The surface of the target that the binder covers is mostly helical. Its middle is oily, lined with leucine, isoleucine and aromatic side chains, while tyrosine, glutamine, histidine, arginine and glutamate supply polar and charged groups around it. It belongs to a ferritin-like diiron domain-containing protein from Clostridia, a family built on bundles of helices. The binder is a minibinder of 75 residues. Every structure and every outcome described here was computed by a model, not measured at the bench, so whether any of these designs truly binds is unknown.

Target sequence: MDFKESKTKVNLMRAFAGESQARNRYDMAAETAKNKKYNIIERLFKYTASQEQAHAKVFYDALKSLNGQTITIDNGSYPVDAYDDILKLLRTSAHNEYEEHDVVYKEFADIVT

Starting binder sequence: NKLLKKLDKAIDKWIEIKTKKDTKDMPYSQHGELEKIFEILAKFFSSEDEEEDEEEEEVLEKMIEIVEELIEENQ

Predicted structure:
């Protein structure tokens, strides 16, 4: 198996796992905003969750040729942002979107080169 | 507050436009747009928490302008 191809499948699985947990975090943030009656913030978090799910699907579709296999990832770093405070949720979400912008852009550049 | 309602309406319109778009592409600009919108809302809630004065109306107008620019970029 090609060494680069082996690293690529692990990176794709990490990306899928990362998007999947991010989707769940945004869904929970939307529920917090709904409970506090911040309708626009709820809709924003729900929109964001739907985008993370779409991203997860892109990464998972790229793994279809490996159907039937289990890919082990041995590290992951994911935030815990289950705040009840809307300001804190907004601040951590802004930070996390900044981080994902850097990561997605860098991964795309690596693939193209 | 009239400016706050305008900001809320602008963000809602941005969401509506983005929701109608197909998400099949890898939307790198969406992360940047989301960062900006989350920052705008966080700044608004931070200002409300600090009981900012009338000078914050200029800040709100700038926030609305940023969201309206994002809307135009998506049309």
């Amino acid at each position: 198996m090609d060494f680069k191809e082996s690293k690529t499948k692990v990176n794709l699985m990490r990306a899928f796992a990362g998007e999947s947990q991010a989707r769940n975090r945004y869904d929970m943030a939307a529920e917090t905003a709904k409970n506090k009656k911040y309708n626009i913030i709820e809709r924003l978090f729900k929109y964001t969750a739907s985008q993370e799910q779409a991203h997860a699907k892109v990464f998972y579709d790229a793994l279809k040729s490996l159907n039937g296999q289990t890919i082990t990832i041995d590290n992951g770093s994911y935030p815990v942002d289950a705040y009840d405070d809307i300001l804190k949720l907004l601040r951590t979400s802004a930070h996390n979107e900044y981080e994902e912008h850097d990561v997605v852009y860098k991964e795309f550049a690596d693939i193209v080169t | 507050n009239k400016l706050l309602k305008k900001l809320d309406k602008a963000i809602d319109k941005w969401i509506e436009i983005k929701t109608k778009k197909d998400t099949k592409d890898m939307p790198y600009s969406q992360h940047g747009e989301l960062e900006k919108i989350f920052e705008i809302l966080a700044k608004f809630f931070s200002s409300e928490d600090e009981e900012e004065d009338e000078e914050e109306e200029e800040v709100l107008e700038k926030m609305i302008e940023i969201v309206e620019e994002l809307i135009e970029e998506n049309q």

In the starting design, two binder helices and the loop between them met the target. On helix 1, the binder's D8, I11 and D12 lay against the target's I40, with D12 also forming a salt bridge to R43. Further along, I15 contacted the target's R43, L44 and Y47, and both W14 and K18 rested on Y47. In the loop, Y28 reached V104, Y105 and F108 of the target, and Q30 hydrogen-bonded to Y47 and Q51. On helix 2, H31 hydrogen-bonded to the target's E97, while L34, F38, L41 and F45 of the binder followed the oily middle. This was the first working design, and each change was judged against the best version so far.

The first design carried two substitutions, Y28P in the loop and F45V on helix 2, and together they were predicted to be harmless, leaving binding about where it was. The binder's Y28 had lain against the target's V104, Y105 and F108; P28 made only faint contact with Q51 and H55. On helix 2, F45 had been in firm contact with the target's Y38, I41, I86 and L90, and the smaller V45 met the same group, plus L87, only lightly. The contacts don't explain why so much lost surface cost so little. The starting design remained the working design.

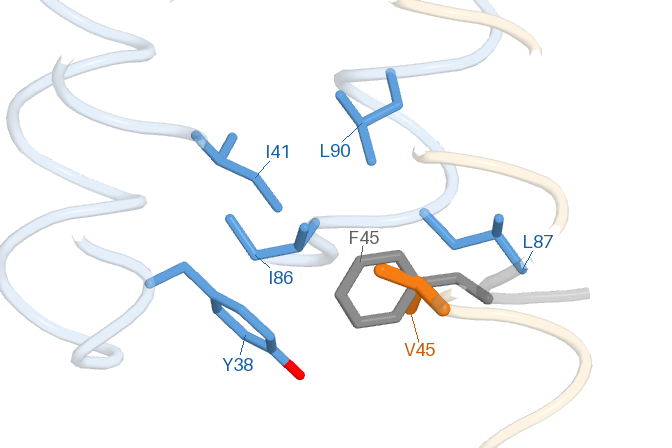
In gray, the binder's original F45; in orange, its replacement V45; in blue, the target's Y38, I41, I86, L87 and L90. Here and below, any dashes link polar atoms that lie close in one sampled model; only those that persist from model to model count as bonds in the text.

The next design paired two loop substitutions, Y28H and Q30A, and was predicted to boost binding. H28 gave up the tyrosine's contacts with the target's V104, Y105 and F108, but its backbone now hydrogen-bonded to Q51. A30 lost the hydrogen bonds that Q30 had made to the target's Y47 and Q51, keeping only light contact with both. Nearby, the binder's H31 gained contact with V104 and L34 gained contact with L44. The smaller side chains may have let the loop settle closer, though the two changes can't be separated. Both were carried forward.

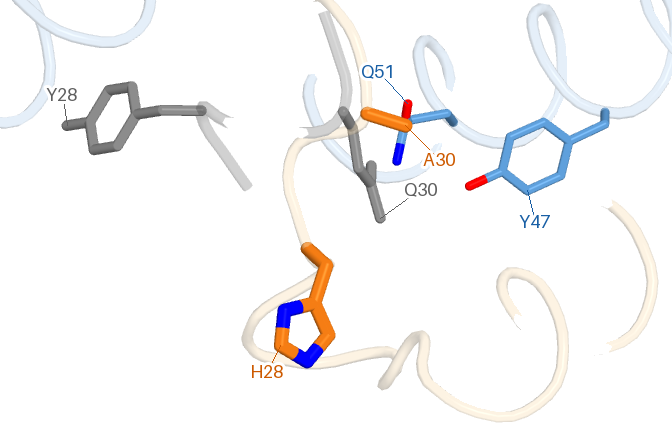
Y28H and Q30A in the binder's loop, with the old binder laid onto the new pose, beside the target's Y47 and Q51.

From this working design, H28L in the loop and L34A on helix 2 were made together, and the pair was predicted to diminish binding. L28 found an oily neighborhood at the target's H55, Y105 and F108, but the backbone hydrogen bond to Q51 was gone. L34 had touched the target's L44, Y47, T48 and E97; A34 kept only E97. The binder's F45 also lost its contact with L90. Alanine's short side chain probably left part of the surface uncovered, but the share owed to each change is unknown. Neither was kept.

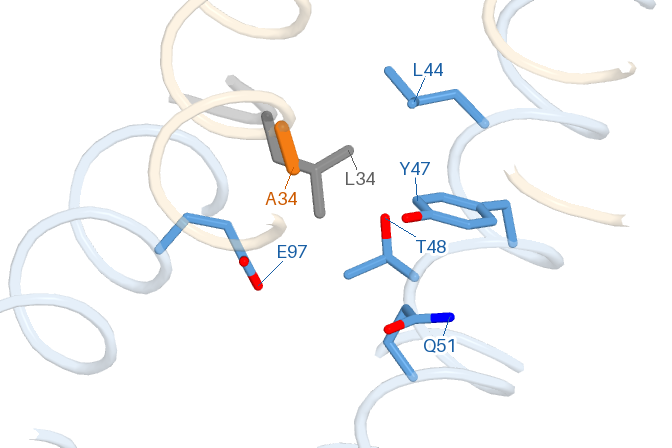
L34A on helix 2 of the binder, near the target's L44, Y47, T48, Q51 and E97.

Another double substitution, D25F near the loop and F38W on helix 2, was predicted to be harmful, and by a large margin. D25 had made no steady contact with the target. F38 sat in the oily middle, against the target's Y26, L44, F45, L90, S93, A94 and E97. The model could not place the new design reliably, so its contacts can't be read. Tryptophan is larger than phenylalanine and may have been too big for that spot, but D25F came along with it. The working design was unchanged.

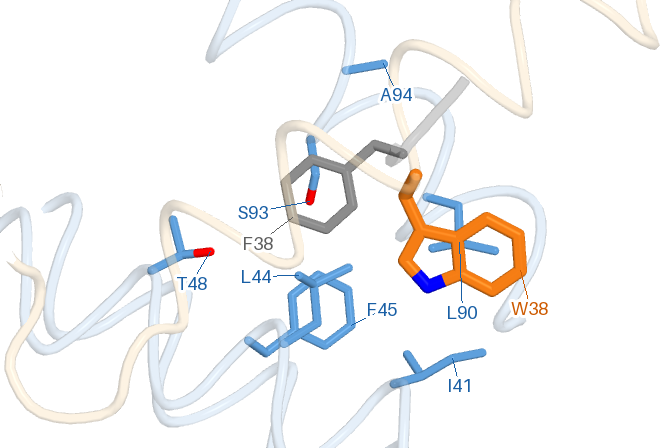
F38W, with the variant laid onto the earlier design's pose, among the target's I41, L44, F45, T48, L90, S93 and A94.

A single substitution followed at the loop position already changed once: A30Y, predicted to diminish binding. On contacts alone this looks odd. A30 had only grazed the target's Y47 and Q51, whereas Y30 lay against Q51 and H55 and hydrogen-bonded to H55. The one listed loss was the binder's H31 letting go of V104, which seems a small price. Perhaps the bulky ring strained the loop, but the contacts don't show it. A30 stayed.

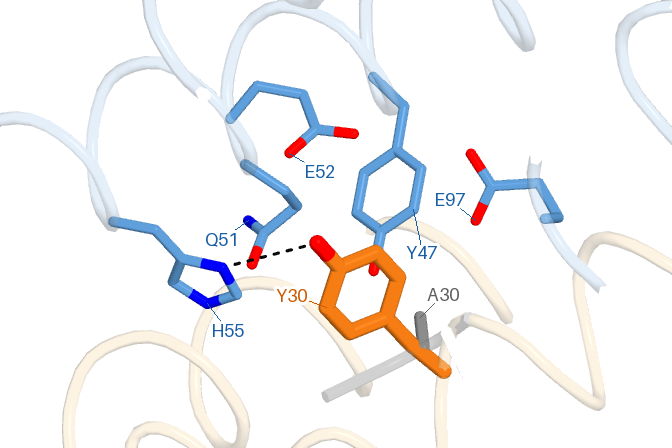
A30Y in the binder's loop, near the target's Y47, Q51, E52, H55 and E97.

On helix 1, I11L and W14I were introduced together, and binding was predicted to diminish. I11 had rested on the target's I40, and W14 on Y47. The variant's pose was too uncertain to show what replaced them. Isoleucine is smaller than tryptophan and has no aromatic ring to set against the tyrosine, which may account for some of the loss; leucine for isoleucine is a milder change. The working design kept both original residues.

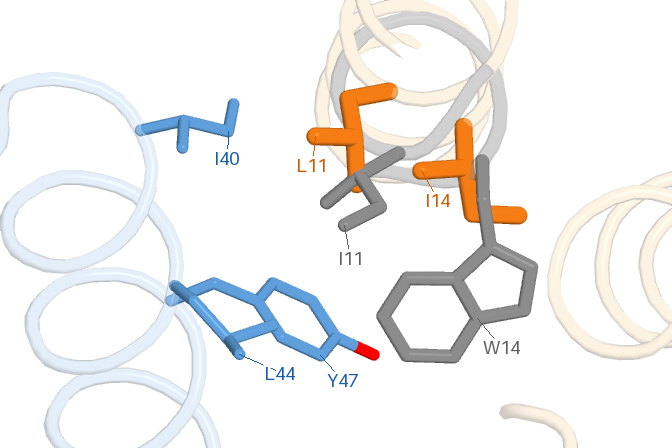
I11L and W14I on helix 1, with the variant laid onto the earlier design's pose, near the target's I40, L44 and Y47.

The substitution A42I on helix 2 was predicted to be harmless, with no clear movement either way. A42 had only skimmed the target's L87, L90 and R91, while I42 made fuller contact with all three. Elsewhere the binder's I11 picked up L44, but L34 lost L44, and F38 lost both Y26 and L44. The new contacts were probably offset by those given up. With nothing gained overall, A42 was retained.

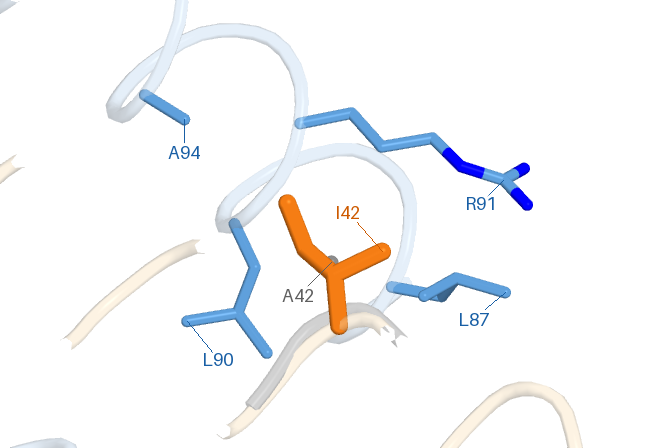
A42I on helix 2 of the binder, beside the target's L87, L90, R91 and A94.

L34F, made alone on helix 2, was predicted to be severely harmful. L34 had been in contact with the target's L44, Y47, T48 and E97, a mix of oily and polar neighbors. With phenylalanine in its place, the model no longer settled on a trustworthy pose. The likeliest reading is that the ring was too large for a space that leucine filled. L34 therefore stayed in the working design.

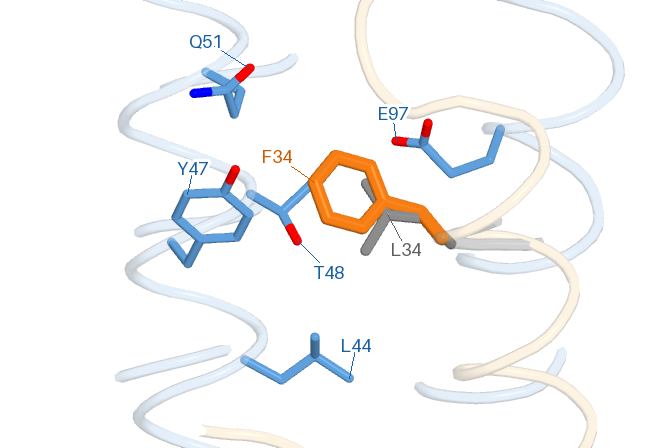
L34F on helix 2 of the binder, near the target's L44, Y47, T48, Q51 and E97.

K18R on helix 1 and E39S on helix 2 came next as a pair, and were predicted to be helpful. K18 had rested on the target's Y47; R18 did the same and added a hydrogen bond to it. Position 39 barely met the target's A94 before or after. The binder's E35 gained contact with E97, while H31 lost V104 and L34 lost L44. Arginine can both cover a tyrosine and bond with its hydroxyl, a plausible source of the gain, although E39S was not tested separately. Both substitutions entered the working design.

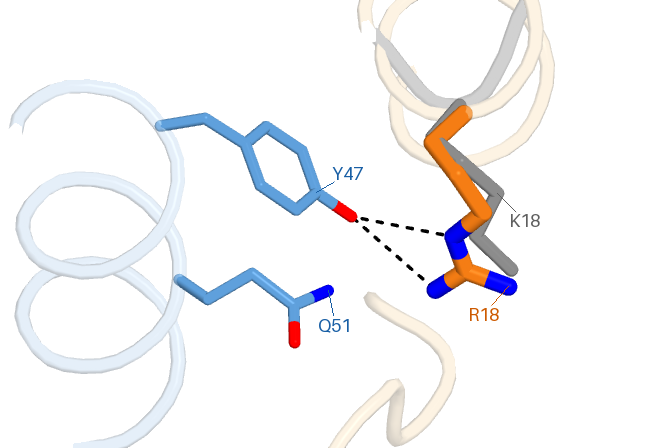
K18R on helix 1 of the binder, beside the target's Y47 and Q51.

At the start of helix 2, H31S was predicted to be harmless. H31 had hydrogen-bonded to the target's E97 and lain against E100 and H101. S31 kept the hydrogen bond and the contact with H101, losing only E100. Serine is much smaller but still polar, so holding on to E97 may have been enough to keep binding level. Since it brought no improvement, the histidine remained.

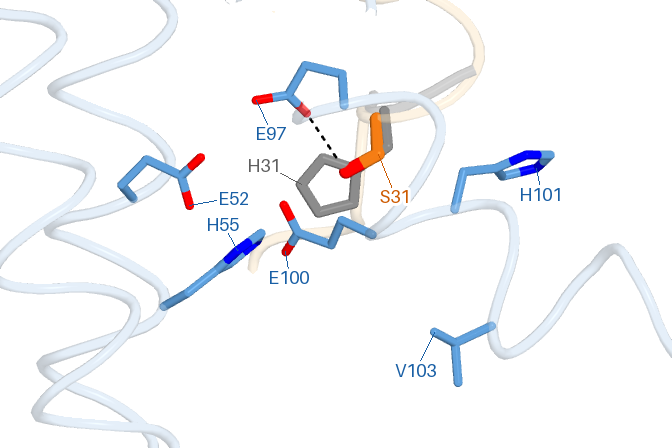
H31S on helix 2 of the binder, near the target's E52, H55, E97, E100, H101 and V103.

A design with I11H on helix 1 and P27L in the loop was predicted to be strongly harmful. I11 had contacted the target's I40, and P27 had met A54 and H55. No dependable pose was found for the pair, so the new contacts are unknown. Histidine is more polar than isoleucine and a poorer match for an oily neighbor, but the loop change could be equally to blame. The working design went on with I11 and P27.

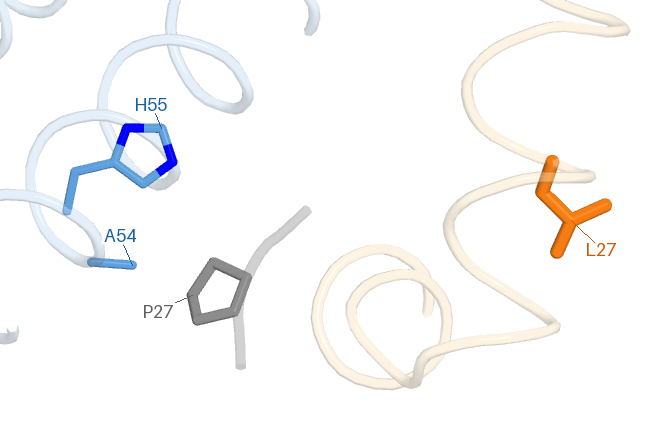
P27L in the binder's loop, with the variant laid onto the earlier design's pose, near the target's A54 and H55.

I11Y on helix 1 and I37M on helix 2 were combined, and the result was again predicted to diminish binding greatly. This time the contacts could be read. Y11 left the target's I40 for R43 and L44, and its side chain hydrogen-bonded to the backbone of L44. M37 stayed on L44, as I37 had. Around them, the binder's D8 lost I40 and I15 lost R43. The larger tyrosine may have pushed the helix off its earlier contacts, at a cost that one new hydrogen bond did not repay. Neither change was adopted.

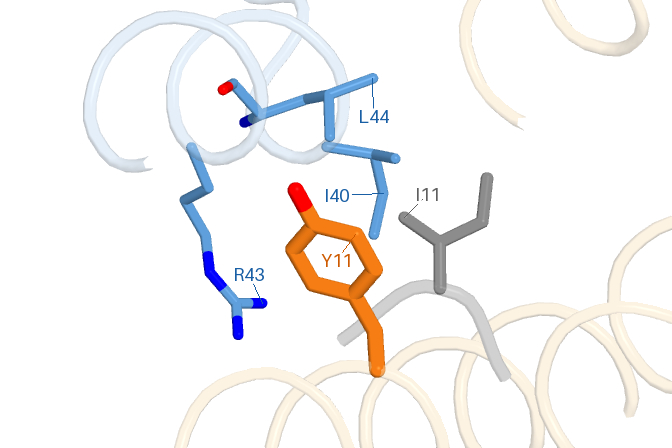
I11Y on helix 1 of the binder, near the target's I40, R43 and L44.

Near the beginning of helix 1, D8L was made alone and was predicted to boost binding by a large margin. Both D8 and L8 touched the target's I40, so the partner was the same and the chemistry was not: an oily leucine suits an isoleucine better than a charged aspartate does. The binder's I11 also gained L44, D22 gained Y47 and H31 gained H55, while H28 lost its backbone hydrogen bond to Q51. L8 became part of the working design.

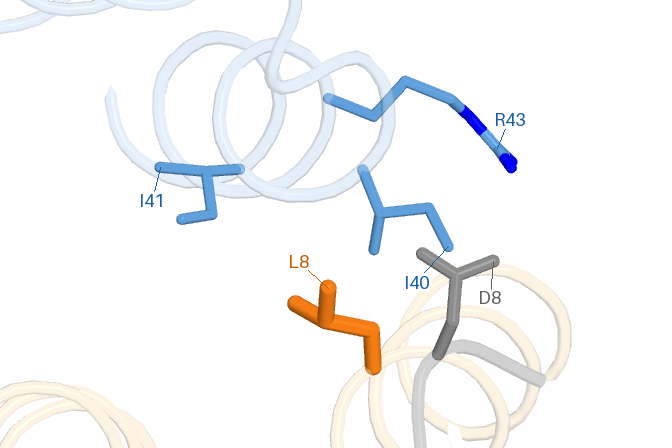
D8L on helix 1 of the binder, near the target's I40, I41 and R43.

D22L, toward the end of helix 1, was predicted to diminish binding. D22 had hydrogen-bonded to the target's Y47 and Q51 while also resting on Y47. L22 touched Y47, S50 and Q51 but could form no side-chain hydrogen bonds, and the binder's I11 lost L44. Here the neighbors are polar, so an oily side chain probably gave up more than it gained. D22 was kept.

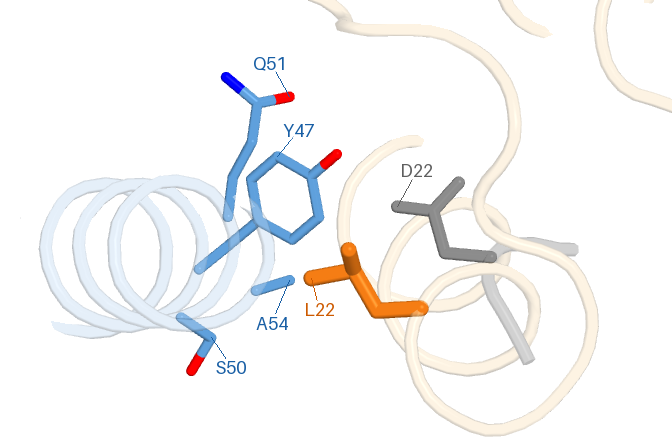
D22L on helix 1 of the binder, beside the target's Y47, S50, Q51 and A54.

The loop position 30 was changed again, with A30W, and the prediction was of a large loss in binding. A30 had offered a backbone hydrogen bond to the target's Q51. W30 hydrogen-bonded to Y47 and lay against Q51 and H55, and the binder's E35 gained A94. In exchange, D22 lost its contact with Y47 and its hydrogen bond to Q51, and I11 lost L44. The bulk of tryptophan probably disturbed this polar cluster. The working design kept its alanine.

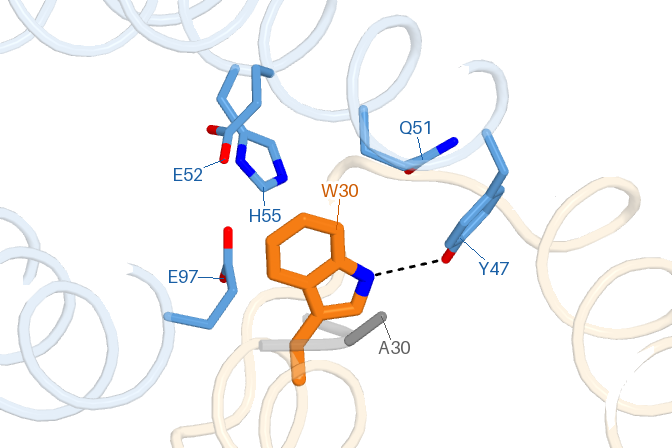
A30W in the binder's loop, near the target's Y47, Q51, E52, H55 and E97.

On helix 2, E35D and F38V were made together and were predicted to be very harmful. E35 had been in contact with the target's E97 and Y98, and F38 with Y26, L44, F45, T48, L90, S93, A94 and E97. The model gave no reliable placement for the variant. Valine is far smaller than phenylalanine and would likely leave the oily middle poorly filled, though the shortened acid at position 35 may have contributed. Both original residues remained.

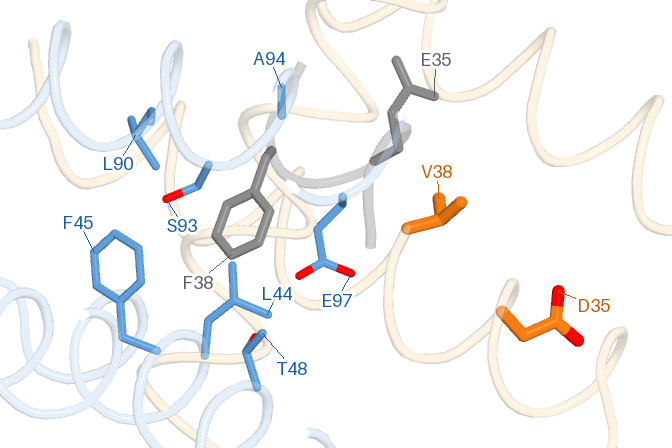
E35D and F38V on helix 2, with the variant laid onto the earlier design's pose, near the target's L44, F45, T48, L90, S93, A94 and E97.

I11P and I15S, both on helix 1, were also predicted to be harmful to a large degree. I11 had contacted the target's I40 and L44, and I15 had contacted R43 and L44. The variant's pose could not be trusted. Proline tends to break helices, and serine is small and polar where an oily residue had been, so either could have done the damage. The working design was left as it stood.

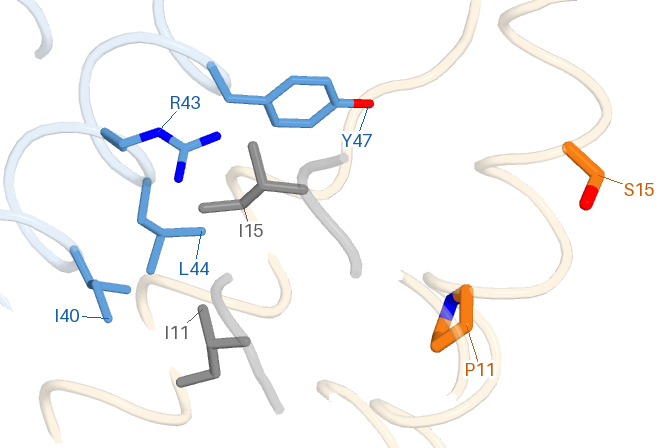
I11P and I15S on helix 1, with the variant laid onto the earlier design's pose, near the target's I40, R43, L44 and Y47.

The best design overall was therefore the one that carried D8L, K18R, Y28H, Q30A and E39S, and it was predicted to bind far better than the starting design.

Final binder sequence: NKLLKKLLKAIDKWIEIRTKKDTKDMPHSAHGELEKIFSILAKFFSSEDEEEDEEEEEVLEKMIEIVEELIEENQ

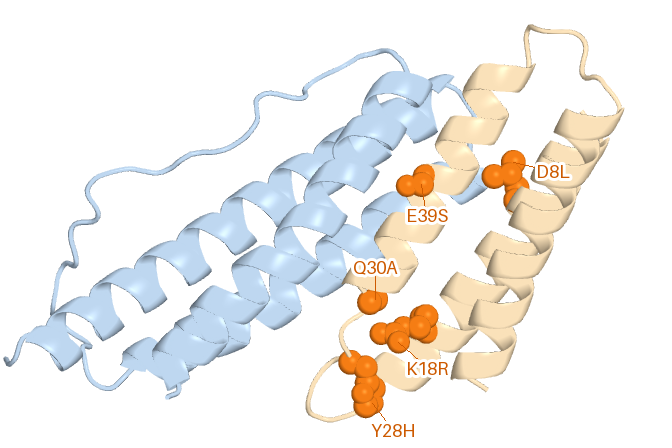
The whole final complex, with the target in pale blue, the binder in pale orange, and the side chains that differ from the start as orange spheres.

What this target seems to want is an oily core with polar contacts beside it. At the target's I40 and L44, the predictions favor oily residues on helix 1: leucine at position 8, the clearest single gain, and isoleucine at position 11, where leucine, histidine, tyrosine and proline all fared worse, though always alongside another change. In the middle of the surface, they favor F38, since neither tryptophan nor valine was tolerated in the pairs tried, and L34, where phenylalanine alone was very harmful and alanine did poorly in a pair.

Around the target's Y47 and Q51, the predictions favor side chains that can hydrogen-bond: aspartate at position 22, where leucine was worse, and probably arginine at position 18, whose benefit was seen only together with E39S. Position 31 needs a polar group for E97, and histidine and serine served equally well. The loop at position 30 favors a small residue, as tyrosine and tryptophan each weakened predicted binding despite making new contacts.

Some positions were forgiving. Alanine and isoleucine were equivalent at 42, and valine at 45 did no harm when paired with Y28P. The things to avoid are bulky rings at 30 and 34, an oily residue at 22, a charge facing I40 from position 8 and, more tentatively, a proline within helix 1. More contact was not always better: what counted in these predictions was whether a new side chain suited its neighbors without costing the contacts already made.